# Designing a minibinder against Prp

The target is the ribosomal-processing cysteine protease Prp from Vagococcus fluvialis.

Target sequence: MIKAIFNIDRNLQHLTTDFTYTIMGHANHGEYGHDIVCAAVSALTASISNELIKSVPEELQEVDFTDGFVRVKLKLPNELILKDTFKVNYSIKLFSMLLGNMKQLSNEYPLNVSFQSDVKINLDELIQDE

Starting binder: RRRYRVEAGVDEENDVAYVIGTPEDEDDDDALYLDADAYIEDGNVYISVLYFGPDDGFDLGIVAWKVPADDVESPLAAALLASRAVLESR

A model of the two together, with the target as the first chain:
Amino acid sequence: MIKAIFNIDRNLQHLTTDFTYTIMGHANHGEYGHDIVCAAVSALTASISNELIKSVPEELQEVDFTDGFVRVKLKLPNELILKDTFKVNYSIKLFSMLLGNMKQLSNEYPLNVSFQSDVKINLDELIQDE
Amino acid sequence: RRRYRVEAGVDEENDVAYVIGTPEDEDDDDALYLDADAYIEDGNVYISVLYFGPDDGFDLGIVAWKVPADDVESPLAAALLASRAVLESR
Repeated sequence: MIKAIFNIDRNLQHLTTDFTYTIMGHANHGEYGHDIVCAAVSALTASISNELIKSVPEELQEVDFTDGFVRVKLKLPNELILKDTFKVNYSIKLFSMLLGNMKQLSNEYPLNVSFQSDVKINLDELIQDE
Repeated sequence: RRRYRVEAGVDEENDVAYVIGTPEDEDDDDALYLDADAYIEDGNVYISVLYFGPDDGFDLGIVAWKVPADDVESPLAAALLASRAVLESR
């Protein structure tokens, strides 16, 4: 089973918005010639990750590619939004494309792909009494 | 026309204002969730608004403003105005 986890974390201390995805279960043992879902996930993940590396290398705080595990963390300082709006919007669109496609795959192939997103939960968790 | 639950305040530890908006009708495809912050630095208020639609990240975007501190009542007031502007742009 492939597990896809997406997080958006707004950091009030450092004034950044961090976008993280973790995709696990890119099996090198092949779903063994039969699992086209793994092939689709691998192609989507590689395409988006490689484009982020090419277009926003300085904002990538973490890039981890190991067998069956991909984790990418994009750190966007608030001041960058004003300085280079195109770079910011482009990187967010790439993140959003991967997120949306992984959610759709989890709906179509629920036994093969598990999807989790903190986008709504992180926004609710940013509400503090005080 | 659309109704939103809004939570707003100031994070006293970091001196940052925040606004969190959630739609009352989560099935409204035109509604937005938003998370805004605002802070003051060097005589300016910097505001950012992260927003997304109800489909968990579809319509995901972020916008920002820089306004002279003298032009707004407070960072919180600025964040509230910016949040309203984002919600009304839909």

All structures and binding outcomes here are computed predictions, not measurements.

## The Lys103 and Arg10 regions of the target

Round 1. What does Asp55Glu, which lengthens an acidic side chain in a binder loop, do to the starting design?

Result: The modelled interaction stays about the same. Asp55 only grazes target Lys103, whereas glutamate reaches far enough to form a salt bridge. Competition from water may leave such a bridge with little net value. The starting design remains the current lead.

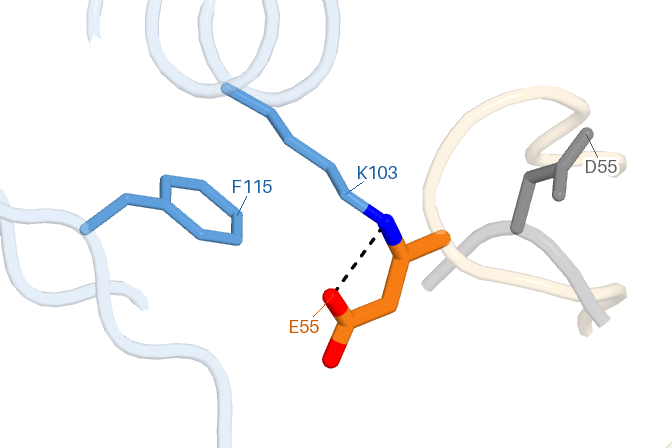
Asp55Glu is shown with the old side chain in gray, the new one in orange, and target Lys103 and Phe115 in blue. The close-ups each come from a single predicted structure, whose polar contacts are dashed; the discussion ignores those that don't recur across predictions.

Round 2. How does Asp35Leu, which removes a charge from binder strand 3, fare?

Result: It is expected to make little difference and is not kept. Leucine still lies against target Arg10 but loses the salt bridge and backbone hydrogen bond that Asp35 makes with it. That charge pair therefore seems dispensable here.

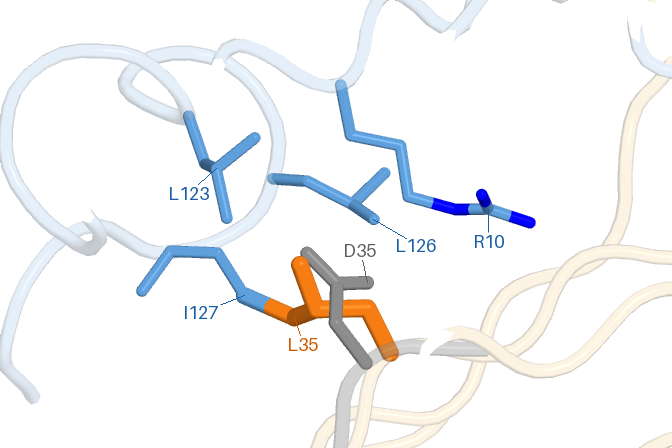
Asp35Leu is shown with target Arg10, Leu123, Leu126 and Ile127.

Round 3. What follows from Ile20Pro, Asp35Ser and Phe52His, on binder strands 2, 3 and 4?

Result: The modelled interaction gets weaker. The binder shifts, and Pro20 loses the contact with target Leu126. Ser35 hydrogen-bonds to target Arg10 in place of a salt bridge, while His52 keeps target Val119 but gives up Lys120 and Leu123. Proline generally suits strands poorly, though its share of the damage cannot be isolated.

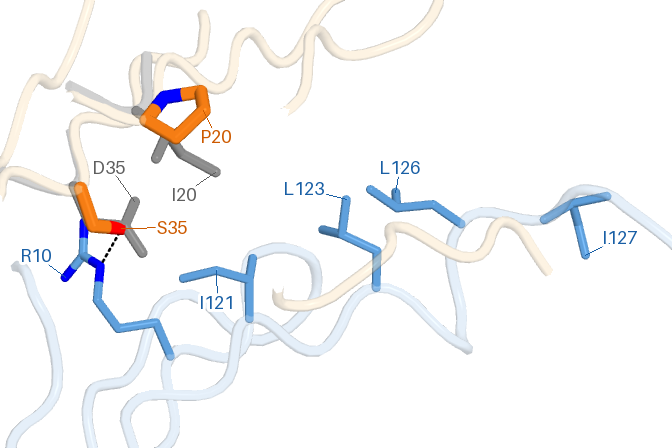
Asp35Ser and Ile20Pro appear with target Arg10, Ile121, Leu123 and Leu126.

Round 4. What if binder strand 4 takes Ser48Asp and Leu50Ala, and the following loop takes Phe58Met?

Result: The combination is expected to hurt badly, and the binder can no longer be placed reliably. In the current lead, Ser48 hydrogen-bonds to target Arg10 and Asn78, Leu50 rests against that arginine, and Phe58 covers target Gly100. Shortening Leu50 may remove useful packing, but there are no dependable new contacts to confirm it.

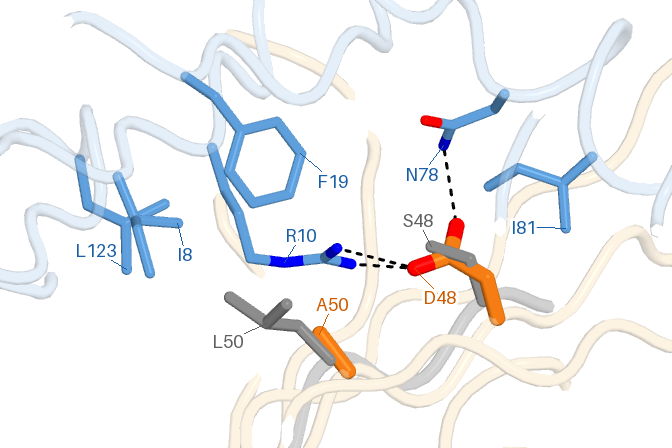
Ser48Asp and Leu50Ala appear with target Ile8, Arg10, Phe19 and Asn78.

## The target helix around Ile81 and its neighbours

Round 5. How do Asp37Asn on binder strand 3 and Tyr46Trp and Leu50Asp on strand 4 act together?

Result: The modelled interaction gets much weaker, leaving no trustworthy arrangement of the complex. Beforehand, Asp37 forms a salt bridge with target Arg10, Leu50 touches the same residue, and Tyr46 meets target Leu82. An acid at position 50 might seem to complement the arginine, but a nearby opposite charge does not guarantee a gain. Any of the substitutions could be responsible.

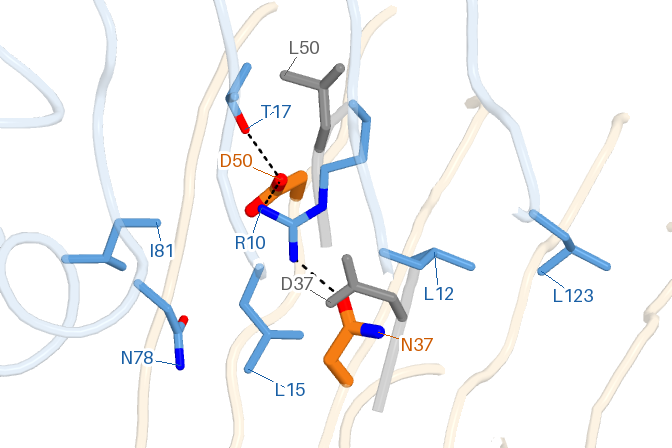
Asp37Asn and Leu50Asp are drawn with target Arg10, Leu12, Asn78 and Ile81.

Round 6. What is the effect of Ala64Lys alone, on binder strand 5?

Result: It is expected to hurt severely, and the binder's placement becomes uncertain. The methyl group of Ala64 sits against target Ile81 and Leu82. A long, charged lysine probably fits neither the space nor the nonpolar character of this helix surface.

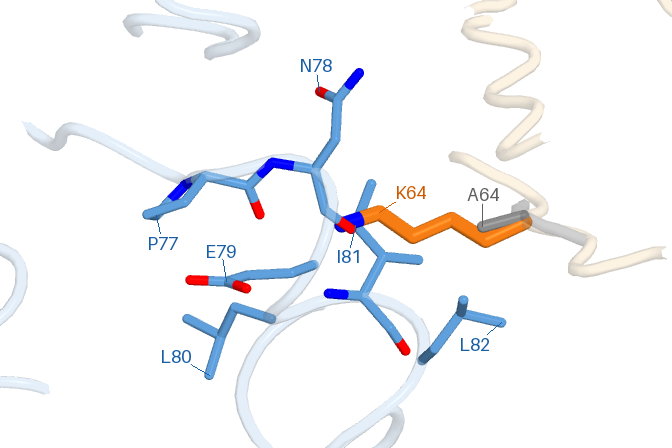
Ala64Lys is laid onto the earlier design's pose, beside target Asn78, Glu79, Ile81 and Leu82.

Round 7. What about Glu7Leu on binder strand 1, with Ile62Val and Ala64Asp on strand 5?

Result: The modelled interaction becomes far weaker, with no dependable binding geometry. In the current lead, Glu7 has no lasting target contact, while Ile62 touches target Ile81 and Ile92. Valine trims that side chain, and Asp64 puts a charge where alanine meets target Ile81 and Leu82. Round 6 makes position 64 a plausible cause, without proving it.

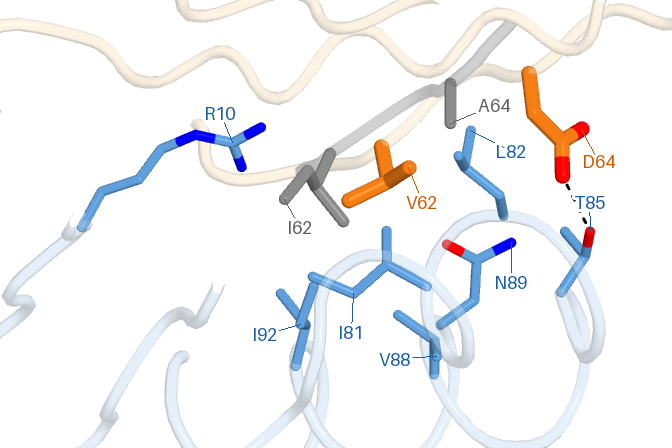
Ile62Val and Ala64Asp are shown with target Ile81, Leu82, Val88 and Ile92.

Round 8. What happens when Asp37Ile puts a branched, nonpolar residue on binder strand 3?

Result: The modelled interaction gets stronger, and this variant becomes the current lead. Asp37 has a salt bridge to target Arg10, a hydrogen bond to Asn78 and a contact with Leu12. Isoleucine instead packs against the arginine, and binder Tyr39 takes up hydrogen bonding to target Asn78. Arginine's hydrocarbon stem can accept a nonpolar partner, and isoleucine favors strands, which together may outweigh the lost charge pair.

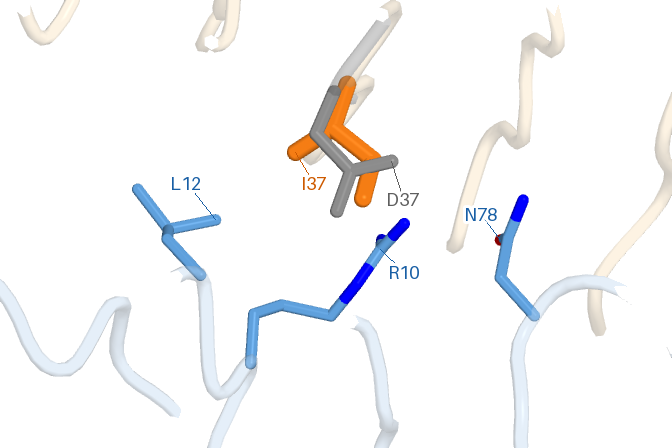
Asp37Ile is shown with target Arg10, Leu12 and Asn78.

## The target strands around Arg10 and Val119

Round 9. How does the binder respond to Gly9Trp on strand 1, Leu50Tyr on strand 4 and Phe58Leu in a loop?

Result: These substitutions are expected to hurt greatly, and no convincing complex emerges. Gly9 only brushes target Ile127 and Asp129 in the current lead. Large rings at binder positions 9 and 50 could cause crowding, while Leu58 offers less surface than phenylalanine, but these effects cannot be separated.

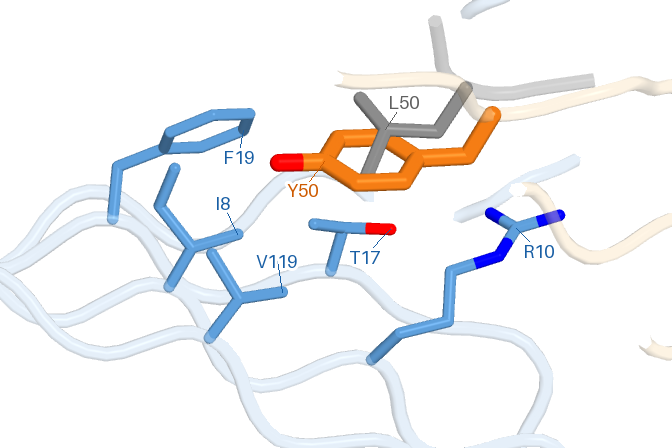
Leu50Tyr appears with target Ile8, Arg10, Thr17, Phe19 and Val119.

Round 10. What does Ile37Phe, an aromatic replacement on binder strand 3, change?

Result: The modelled interaction is essentially unchanged, so Ile37 stays. Phenylalanine retains the contact with target Arg10 and also reaches Leu12, Leu15 and Asn78. The position appears to accept nonpolar residues of different sizes, and touching more of the target need not bring a benefit.

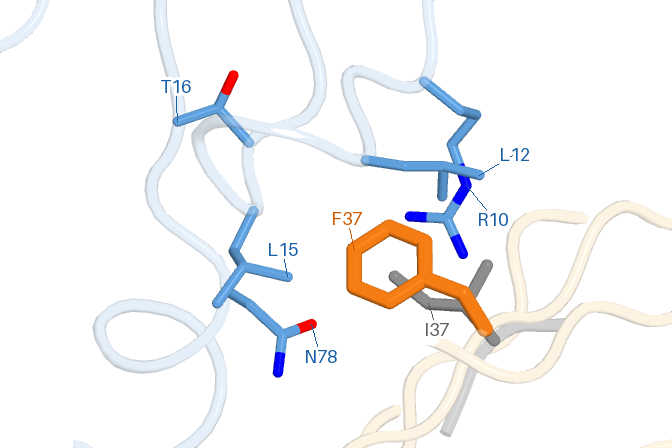
Ile37Phe is drawn with target Arg10, Leu12, Leu15 and Asn78.

Round 11. What comes of Glu12Gln and Glu13Leu in a binder loop, together with Phe52Leu on strand 4?

Result: The set is expected to help, and all three join Ile37 in the current lead. Gln12 loses the contact with target Ile127, position 13 has no persistent contact before or after, and Leu52 only skims target Val119, against which phenylalanine packs. Elsewhere, binder Leu50 gains target Ile8 and Phe19, and binder Tyr33 gains Val119, although Asp35 loses its backbone hydrogen bond to target Arg10. The substituted residues' own contacts do not explain the improvement. Repacking nearby or the reduced negative charge might.

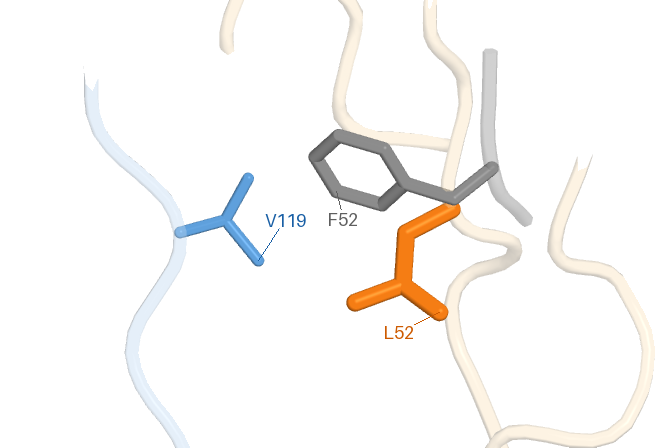
Phe52Leu is shown beside target Val119.

## The target helix around Ser96 and the adjoining surface

Round 12. What does adding a hydroxyl through Phe58Tyr do in the binder loop before strand 5?

Result: The modelled interaction holds about level, and Phe58 is retained. Phenylalanine lies along target Met97, Gly100 and Asn101, with a backbone hydrogen bond to Ser96. Tyrosine keeps the Met97 contact and hydrogen-bonds to Asn101 but loses the rest, apparently an even trade.

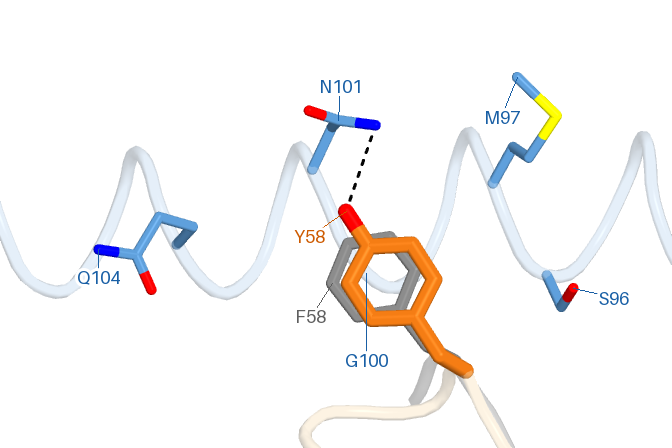
Phe58Tyr appears with target Ser96, Met97, Gly100 and Asn101.

Round 13. How do Asp35Val on binder strand 3 and Val45Phe and Ser48Phe on strand 4 fare?

Result: They are expected to hurt considerably. Val35 still touches target Arg10 and Ile121 but cannot form the salt bridge. Phe48 exchanges serine's side-chain hydrogen bond to Arg10 for packing against target Asn78, Ile81 and Leu82. Position 45 makes no stable target contact in either form. Taking polar side-chain partners away from the arginine may be costly, as may fitting the new rings.

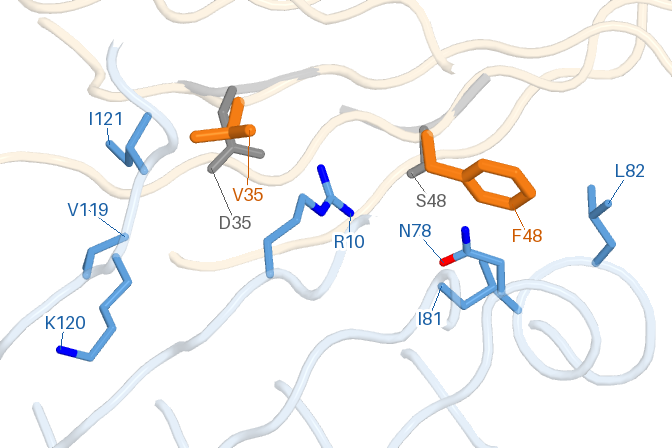
Ser48Phe and Asp35Val are shown with target Arg10, Asn78, Ile81, Leu82 and Ile121.

Round 14. What if Tyr18Gly and Val19Ala on binder strand 2 accompany Leu60Glu on strand 5?

Result: The modelled interaction weakens sharply. Leu60 nestles among target Ile8, Ile92, Phe95 and Ser96, of which glutamate keeps only Ser96. The smaller strand 2 residues also lose touch with target Ile121. A charge is probably ill suited to the nonpolar pocket, though glycine may also destabilize the binder's sheet.

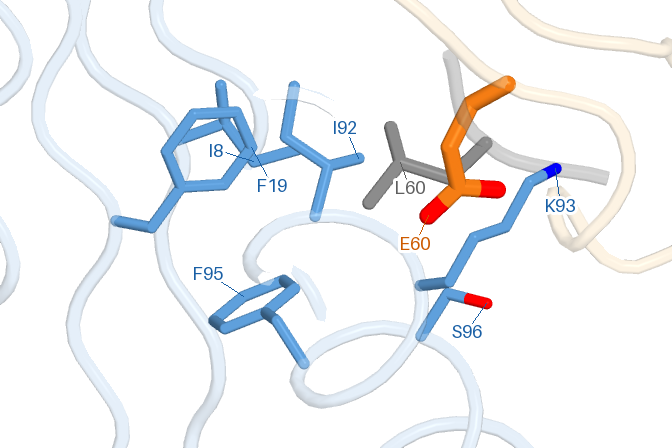
Leu60Glu is drawn with target Ile8, Phe19, Ile92, Phe95 and Ser96.

Round 15. What is the effect of Ala64Ile, which adds uncharged bulk to binder strand 5?

Result: It is expected to hurt. Isoleucine touches target Ile81 and Leu82 just as alanine does, but the neighbours rearrange: binder Leu50 leaves target Ile8 and Phe19 for Arg10, while binder Ile62 picks up target Thr17 and Phe19. Taken with the lysine and aspartate variants, this suggests that position 64 has little room and tolerates charge even less than bulk.

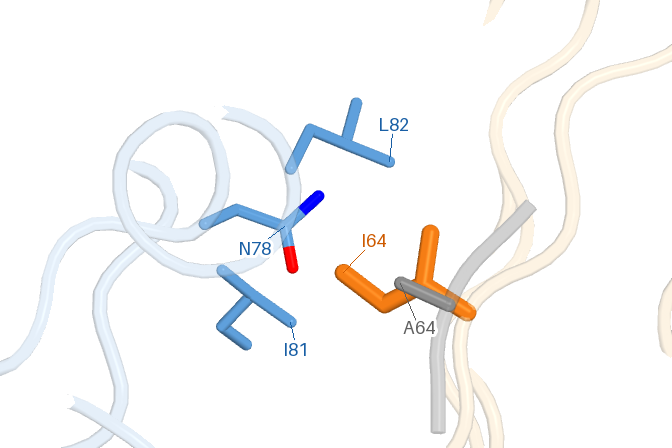
Ala64Ile appears with target Asn78, Ile81 and Leu82.

Round 16. What follows from Ala36Gly, Ser48Asn and Ile62Phe, on binder strands 3, 4 and 5?

Result: The modelled interaction gets far weaker. Position 36 remains at the fringe of target Arg10. Asn48 preserves the hydrogen bonds to that arginine and also bonds to the backbone of target Asn78, while Phe62 adds target Val88 to Ile81 and Ile92. These gains do not explain the outcome. Binder Leu50 does lose target Ile8, and Tyr33 loses target Val119, so the larger side chains may disturb the wider fit.

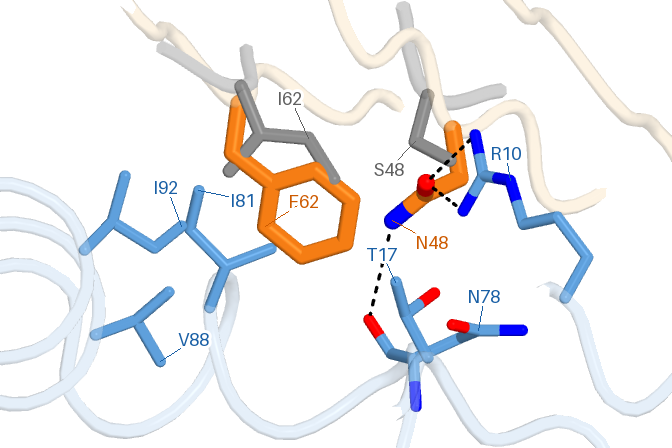
Ile62Phe and Ser48Asn are shown with target Arg10, Asn78, Ile81, Val88 and Ile92.

Round 17. How do Asp35Gln, Leu50Val and Leu60Met, on those same binder strands, compare with the current lead?

Result: Together they are expected to hurt. Gln35 gives up the salt bridge to target Arg10 but hydrogen-bonds to the backbone of target Val119 and Ile121. Met60 keeps the same partners as leucine. The shorter Val50 touches target Arg10 instead of Ile8 and Phe19, and binder Ser48 loses its backbone hydrogen bond to that arginine. The lost nonpolar packing is one possible cause.

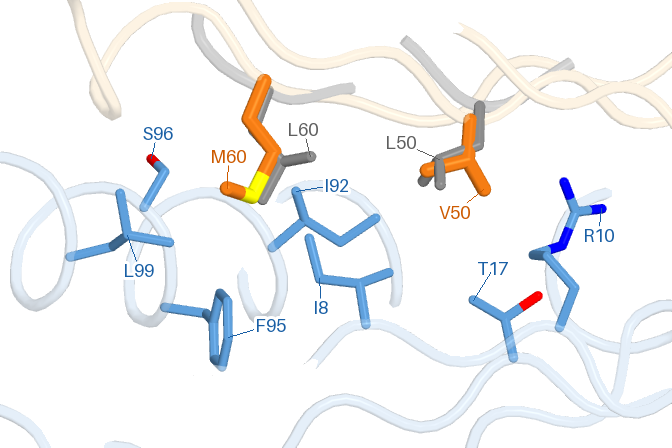
Leu60Met and Leu50Val appear with target Ile8, Arg10, Ile92, Phe95 and Ser96.

Round 18. What happens with Asp35Gln and Tyr39Ile on binder strand 3, plus Leu60Phe on strand 5?

Result: The modelled interaction becomes much weaker. Gln35 again lacks the salt bridge to target Arg10, while Ile39 maintains tyrosine's contact with target Leu15. Phe60 keeps leucine's partners and adds target Phe19, but the binder loses contacts elsewhere with target Leu12, Val119 and Ile121. The ring may overfill its pocket, although no variant tests it alone.

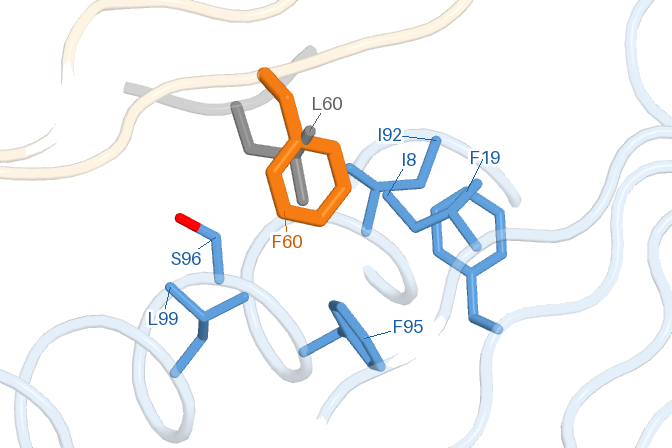
Leu60Phe is drawn with target Ile8, Phe19, Ile92, Phe95 and Ser96.

## The whole interface

The best design overall is the lead from round 11, carrying Glu12Gln, Glu13Leu, Asp37Ile and Phe52Leu. Its modelled interaction is far stronger than that of the starting design, and its interface is predicted with confidence.

Final binder: RRRYRVEAGVDQLNDVAYVIGTPEDEDDDDALYLDAIAYIEDGNVYISVLYLGPDDGFDLGIVAWKVPADDVESPLAAALLASRAVLESR

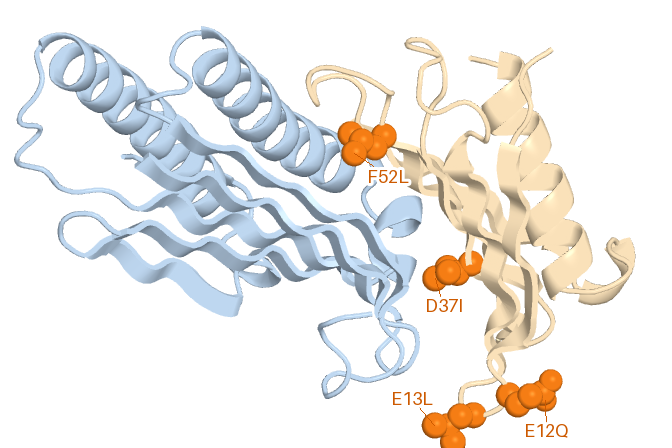
The final complex is shown with the target in pale blue, the binder in pale orange, and side chains that differ from the start as orange spheres.

The predictions favor a binder sheet that presents nonpolar side chains of closely matched size. Binder Leu50 meets target Ile8 and Phe19, Leu60 occupies the pocket formed by target Ile8, Ile92 and Phe95, and Ile62 spans target Ile81 and Ile92. The case for a small alanine at position 64, against target Ile81 and Leu82, is the clearest because single substitutions test it. At binder position 58, either phenylalanine or tyrosine suits the target helix near Met97.

Around target Arg10, the predictions favor mixed chemistry. Binder position 37 does better with isoleucine or phenylalanine than with aspartate, and position 35 accepts leucine as well as aspartate in the starting design. A small, hydrogen-bonding serine seems preferable at position 48, although it is only ever replaced alongside other residues. Gln12, Leu13 and Leu52 of the binder are likewise supported only as a group.

The predictions argue against bulk or charge at binder position 64 and, less directly, against acids at 50 and 60 or large rings at 48, 50, 60 and 62. They favor preserving the fit across the whole sheet over adding a salt bridge or extra contacts at any one site.